# Fitting a minibinder to a META domain

The surface this minibinder covers is a patch of strands and loops on a META domain-containing protein from Hydrogenimonas. Several methionines and a phenylalanine lie there among polar and charged side chains, facing helices 2 and 3 of the 66-residue binder.

Target sequence: MLKMFLAGCVAILYFTGCAQQPKPVQHVVETVHIEGKRWQLMSFGNHAMVVPQNAWMLLHNERYEGFAGCNGLGGSYEKDGKTIHFAMDPHTMLACPDIKGENEFRKRLLEVDAYDFEDGMLVLKRNGEKSLLFMEFEK

Starting binder: MSEEEYEEKFKEIKRLLKELVEKADDDDEAINIFFAFGYFMVFQGFSPKYLKELKEFFEKLREKRQ

In silico complex, binder last:
């Protein structure tokens, strides 16, 4: 009788030999959600040229829409963690004073590979360099 | 420019924004004035902190107009 009880206890101990799972590493990440907000373009990150005054975008459900200054802006995006990539739909090319700024905005948007936030501003980056800076703003 | 110089210029920017927004004919003019100051500040090298503070200050001015 005693040997049977001891054998049962030892077998239970052997079956509990699974390693304690470490706690998942929790990164303290303060995320600001980029979706559902209107993002007004405020700067080309290197100050290369004047920003078009009516340039903004809104992201929702892997689609974005907005305005590049004079012409419409829109397409799809893919986001994973801090990485993001944009693809652009066909758009009109109305002649307007800010067309150089519109073209620079579109070019940079297609080149960005990451995003971050600085004091509530959305910062789109290319190869670690700030490229497009946006302020959240509702008319 | 030094941080002290940015802070002093920012105080003047807020004072001027308030004066111009209070004289604006409508909300669209007030918004245009706000962005004119915002673009100027970006061009002068003001950090995003100042743009955030200017926006918060402007929104309070807008609410008083409405």
């Amino acid at each position: 009788m005693l040997k049977m009880f001891l054998a049962g206890c030892v077998a239970i101990l052997y079956f509990t030999g699974c390693a304690q799972q470490p706690k998942p590493v929790q990164h303290v990440v303060e995320t600001v959600h980029i979706e559902g907000k209107r993002w007004q373009l405020m700067s080309f990150g290197n100050h290369a040229m004047v920003v078009p005054q009516n340039a903004w975008m809104l992201l929702h459900n892997e689609r974005y829409e907005g305005f590049a200054g004079c012409n419409g802006l829109g397409g799809s995006y893919e986001k994973d963690g801090k990485t993001i990539h944009f693809a652009m739909d066909p758009h009109t090319m109305l002649a307007c004073p800010d067309i150089k700024g519109e073209n620079e905005f579109r070019k940079r948007l297609l080149e960005v590979d990451a995003y971050d936030f600085e004091d509530g501003m959305l910062v789109l980056k290319r190869n670690g360099e700030k490229s497009l800076l946006f302020m959240e703003f509702e008319k | 420019m030094s941080e002290e110089e940015y802070e002093e210029k920012f105080k003047e920017i807020k004072r001027l924004l308030k004066e111009l927004v209070e004289k604006a004919d409508d909300d669209d003019e007030a918004i245009n004035i706000f962005f004119a100051f915002g673009y100027f500040m970006v061009f002068q090298g003001f950090s995003p902190k100042y743009l955030k503070e200017l926006k918060e200050f402007f929104e309070k001015l807008r609410e008083k107009r409405q």

Every structure and binding verdict here is computed, not measured. Each mutant is compared with the parent, meaning the best design so far.

## The methionine-rich strands and their edges

What does F34M do to affinity for the target?

Result: Predicted affinity is about the same, so the parent stays. Like Phe34 on helix 2, methionine rests against the target's Met135 and Phe137, although binder Tyr39 loses its packing against target Gln53. A flexible nonpolar chain can apparently stand in for this ring.

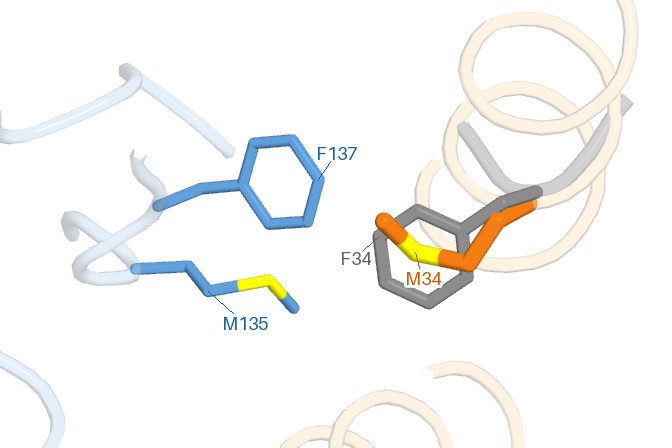
F34M beside target Met135 and Phe137, with the old side chain gray, the new one orange and target residues blue. The close-ups each come from a single predicted structure, whose polar contacts are dashed; a bond that most other predictions lack is treated as absent in the text.

In which direction does K49E push binding?

Result: Sharply downward, in the prediction. Lys49 on helix 3 only grazes the target's Asp119, but glutamate puts a like charge beside it. Repulsion may explain why binder Leu51, Lys52 and Arg62 all lose contacts, while Tyr39 gains a hydrogen bond to the target's Leu41 backbone.

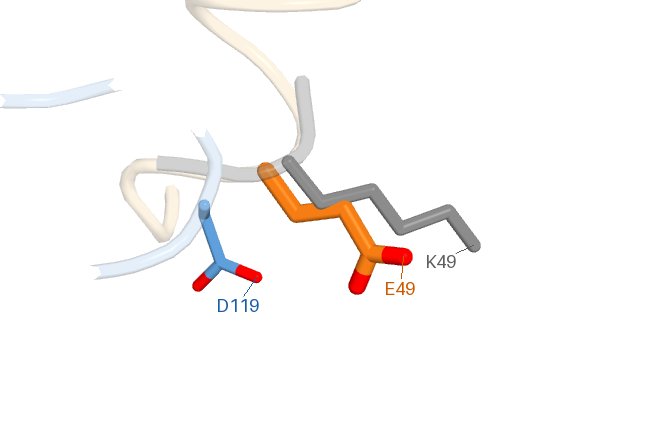
K49E beside target Asp119.

Should F34K be avoided?

Result: Yes, predicted binding drops steeply. The mutant has no reliable placement on the target. Since methionine is tolerated here, the likely problem is burying a charge against the target's nonpolar Met135 and Phe137.

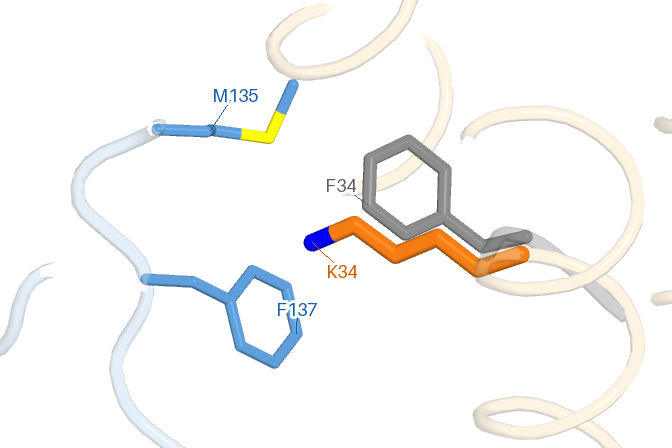
F34K overlaid on the parent's pose, with target Met135 and Phe137.

What happens to affinity with F35Y?

Result: It is predicted to fall a long way. Phe35 on helix 2 nestles against the target's Gln40, Met42 and Phe137, whereas the mutant's docking is uncertain. Tyrosine adds only a hydroxyl, which may find neither room nor a hydrogen-bond partner.

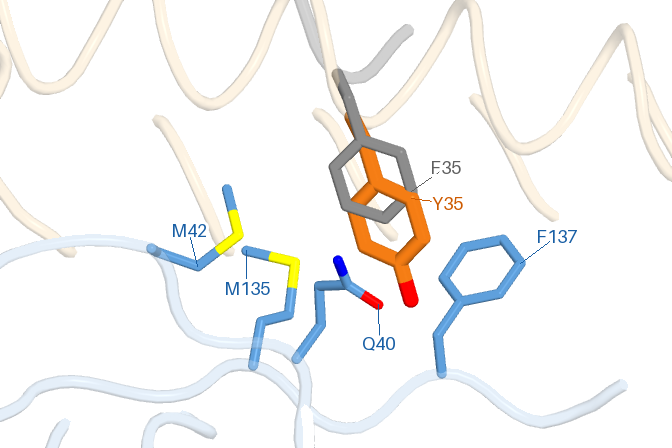
F35Y among target Gln40, Met42, Met135 and Phe137.

Which way does F58L move binding?

Result: Far downward, as modelled. Phe58 on helix 3 leans on the target's Phe137, and with leucine no convincing bound arrangement emerges. Leucine is also nonpolar, so the ring's reach or flat face probably matters.

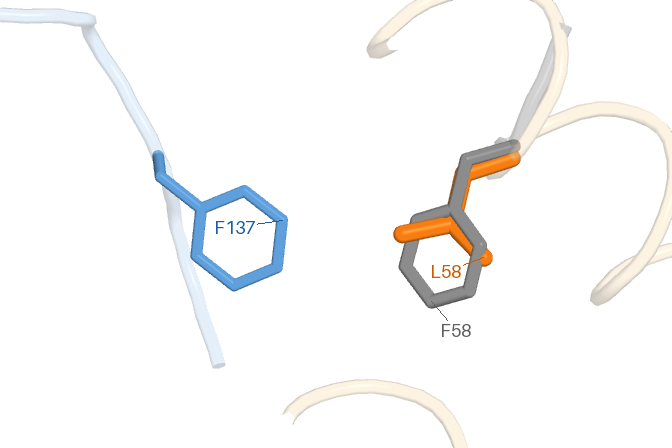
F58L overlaid on the parent's pose, with target Phe137.

Is Y39L one to avoid?

Result: Yes, computed binding drops. Tyr39 on helix 2 contacts the target's Met42 and Gln53 and hydrogen-bonds to the Gln53 backbone. Leucine keeps both neighbours and adds target Val51, but its side chain cannot hydrogen-bond. That loss may be the cost, though contacts also shift at binder Phe35, Phe43 and Lys52.

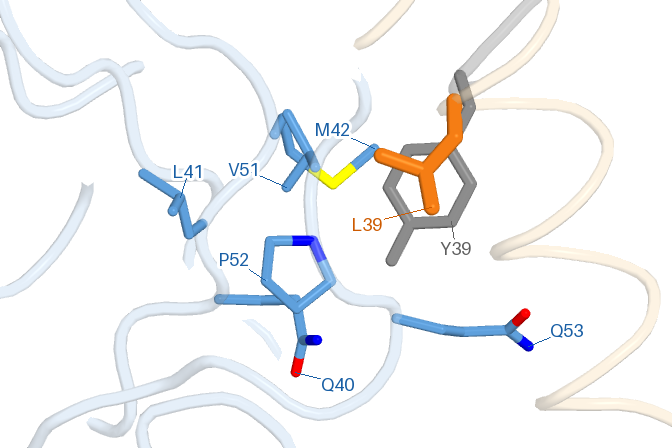
Y39L with target Gln40, Met42, Val51 and Gln53.

How does I31L affect affinity?

Result: It greatly lowers predicted affinity. Ile31 on helix 2 touches the target's Phe137 and Lys139, while leucine retains only Phe137. Binder Phe34 and Phe58 also lose their hold on that ring, suggesting that moving one methyl branch unsettles the whole nonpolar cluster.

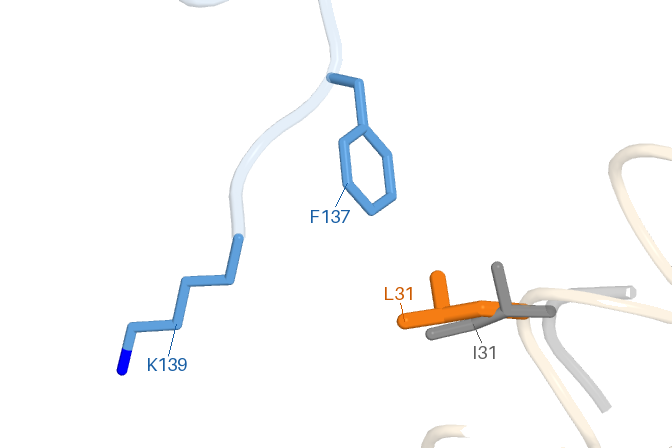
I31L beside target Phe137 and Lys139.

Where does V42H send binding?

Result: Steeply downward, by prediction. Val42 on helix 2 sits against the target's Ser43, and the histidine mutant cannot be placed with confidence. A larger, more polar ring may not fit so close to the strand.

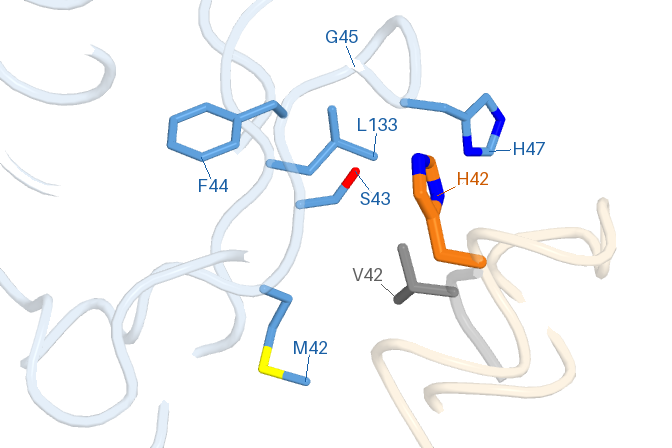
V42H with target Met42, Ser43, His47 and Leu133.

## The target's C-terminal end

Should D28S be avoided?

Result: Not necessarily; it is predicted to be roughly neutral, and the parent stays. Asp28 on helix 2 forms a salt bridge with the target's Lys139, whereas serine has no lasting target contact. The bridge seems to add little, perhaps because water competes for both charges.

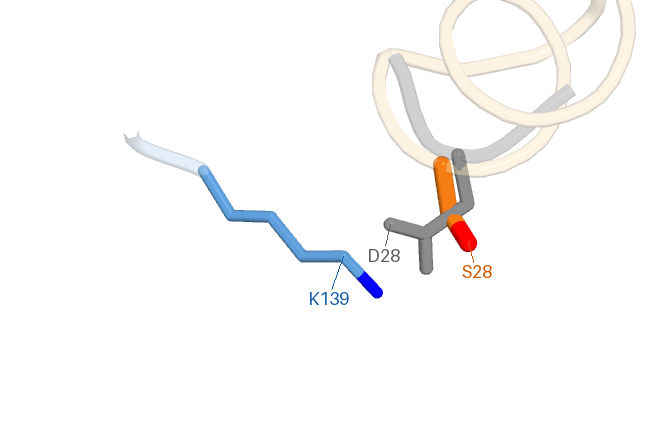
D28S beside target Lys139.

What does E59M do to affinity?

Result: It raises predicted affinity, and this mutant becomes the parent. At this helix 3 position, glutamate and methionine both merely brush the target's Phe137, and binder Tyr39 loses its packing against target Gln53. The contacts do not explain the gain, though removing a charge beside a nonpolar cluster might help.

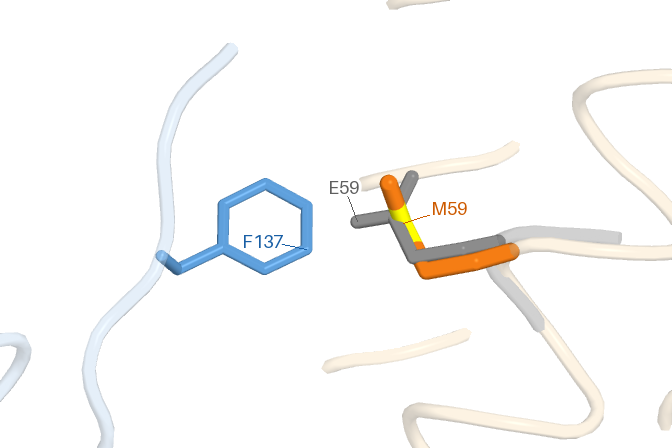
E59M beside target Phe137.

In which direction does K55A push binding?

Result: Strongly downward, in the model. Lys55 on helix 3 lies against the target's Met135 and hydrogen-bonds to its Glu136 backbone. The mutant finds no dependable pose, plausibly because alanine lacks both lysine's long carbon chain and its amine.

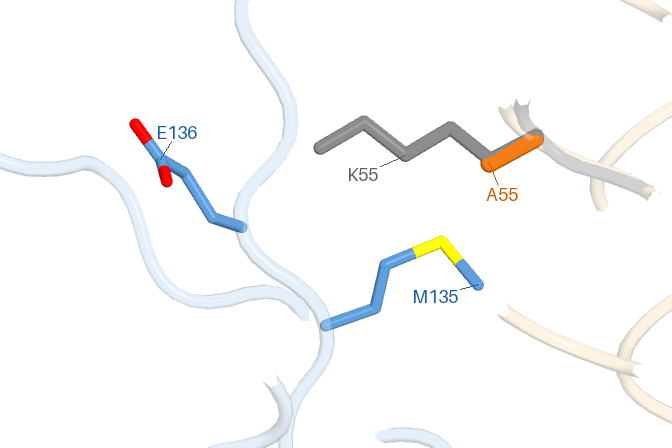
K55A overlaid on the parent's pose, with target Met135 and Glu136.

## The strand face and neighbouring loop

Is L51V best avoided?

Result: Yes, binding is expected to weaken. Leu51 on helix 3 spans the target's Met121 and Met135, but valine reaches only Met121 and is probably too short. Binder Phe35 picks up contact with Met135, while binder Lys52 parts from target Asp119.

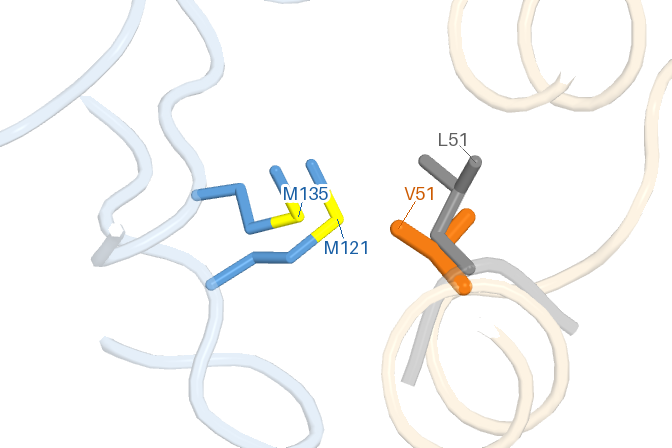
L51V with target Met121 and Met135.

What effect does V42A have on affinity?

Result: Predicted affinity rises, and V42A joins E59M in the parent. Val42 presses on the target's Met42 and Ser43 in the outgoing parent, whereas alanine only skims them. Binder Phe43 gains contact with target Met49, so trimming one side chain may let its neighbour settle against the loop.

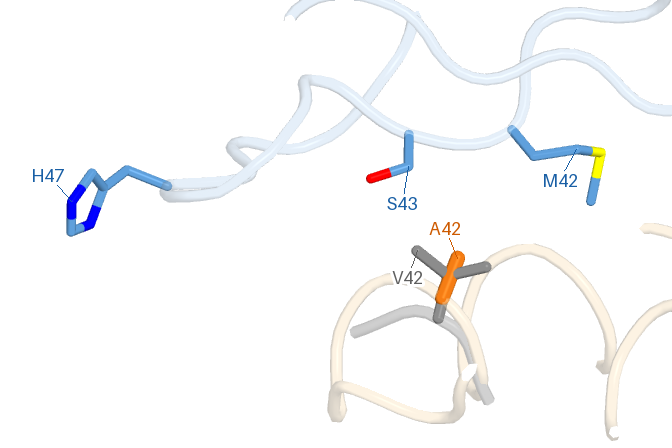
V42A with target Met42, Ser43 and His47.

Which way does A42Y take binding?

Result: A long way down, as computed. Alanine's light touch on the target's Met42 and Ser43 gives way to a complex with no trustworthy arrangement. Together with the histidine and valine results, this suggests there is very little room here.

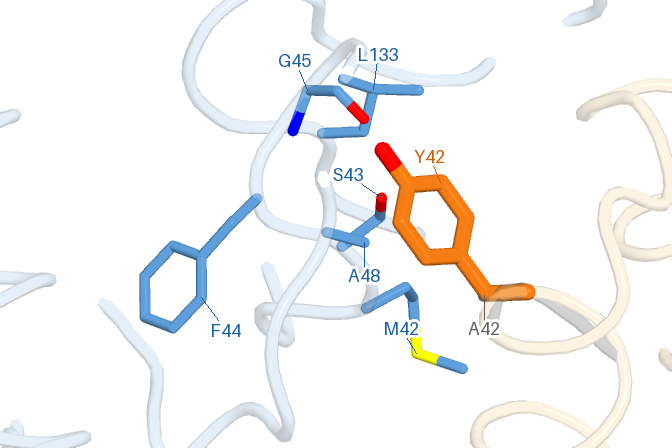
A42Y overlaid on the parent's pose, with target Met42, Ser43, Ala48 and Leu133.

Does F43Y need avoiding?

Result: Not necessarily; predicted binding hardly changes, and the parent keeps Phe43. Either ring on helix 2 lies against the target's Met49 and Val50. The extra hydroxyl may be able to face water beside this loop.

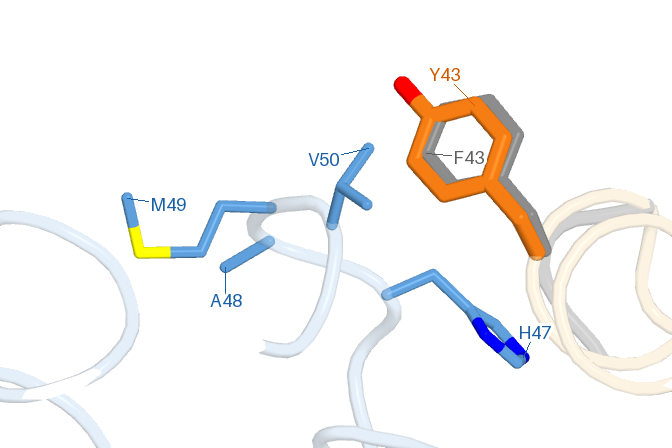
F43Y with target His47, Ala48, Met49 and Val50.

## Helix 3 beside the target's Phe137

How does M59W change affinity?

Result: It lowers predicted affinity sharply. Binder Met59 grazes the target's Phe137, and tryptophan makes only glancing contact with Phe137 and Glu138. Binder Tyr39 even gains a hydrogen bond to target Gln40, so the contacts leave the drop unexplained. The ring's bulk is one possible cause.

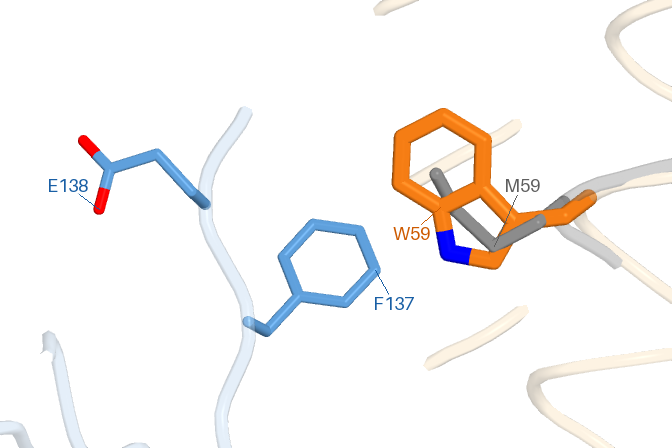
M59W beside target Phe137 and Glu138.

In which direction does F58M move binding?

Result: Downward, in the prediction. Binder Phe58 rests on the target's Phe137, while methionine holds no consistent target contact. With leucine also falling short, this position appears to favor ring-against-ring packing.

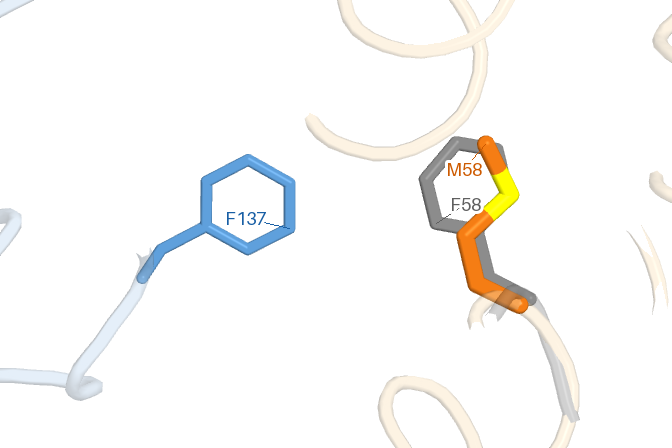
F58M beside target Phe137.

## The whole interface

The best design carries E59M and V42A. It is predicted to bind better than the start, and its interface is modelled with confidence.

Final binder: MSEEEYEEKFKEIKRLLKELVEKADDDDEAINIFFAFGYFMAFQGFSPKYLKELKEFFMKLREKRQ

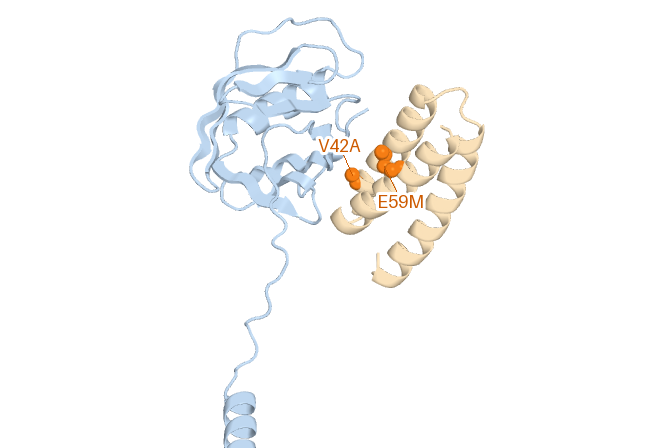
The final complex, with the target pale blue, the binder pale orange and the E59M and V42A side chains as orange spheres.

What does this target want from a binder? The predictions favor a closely fitted nonpolar cluster around the target's Met42, Met135 and Phe137. The binder supplies it with isoleucine at 31, phenylalanine at 35 and 58, and either phenylalanine or methionine at 34.

Around that core, they favor binder Tyr39 and Lys55, which combine packing with hydrogen bonds to the target backbone, at Asn54 and Glu136 respectively in the final model. They also favor leucine at 51 against target Met121, a small alanine at 42, and methionine at 59. Phenylalanine or tyrosine at 43 can cover target Met49 and Val50, and the salt bridge from binder Asp28 appears optional.

The predictions argue against a charge at binder position 34, an acid at 49 near target Asp119, bulky rings at 42 or 59, and smaller side chains at 39, 51, 55 or 58. Even conservative mutations in the core, such as I31L and F35Y, carry a large predicted cost.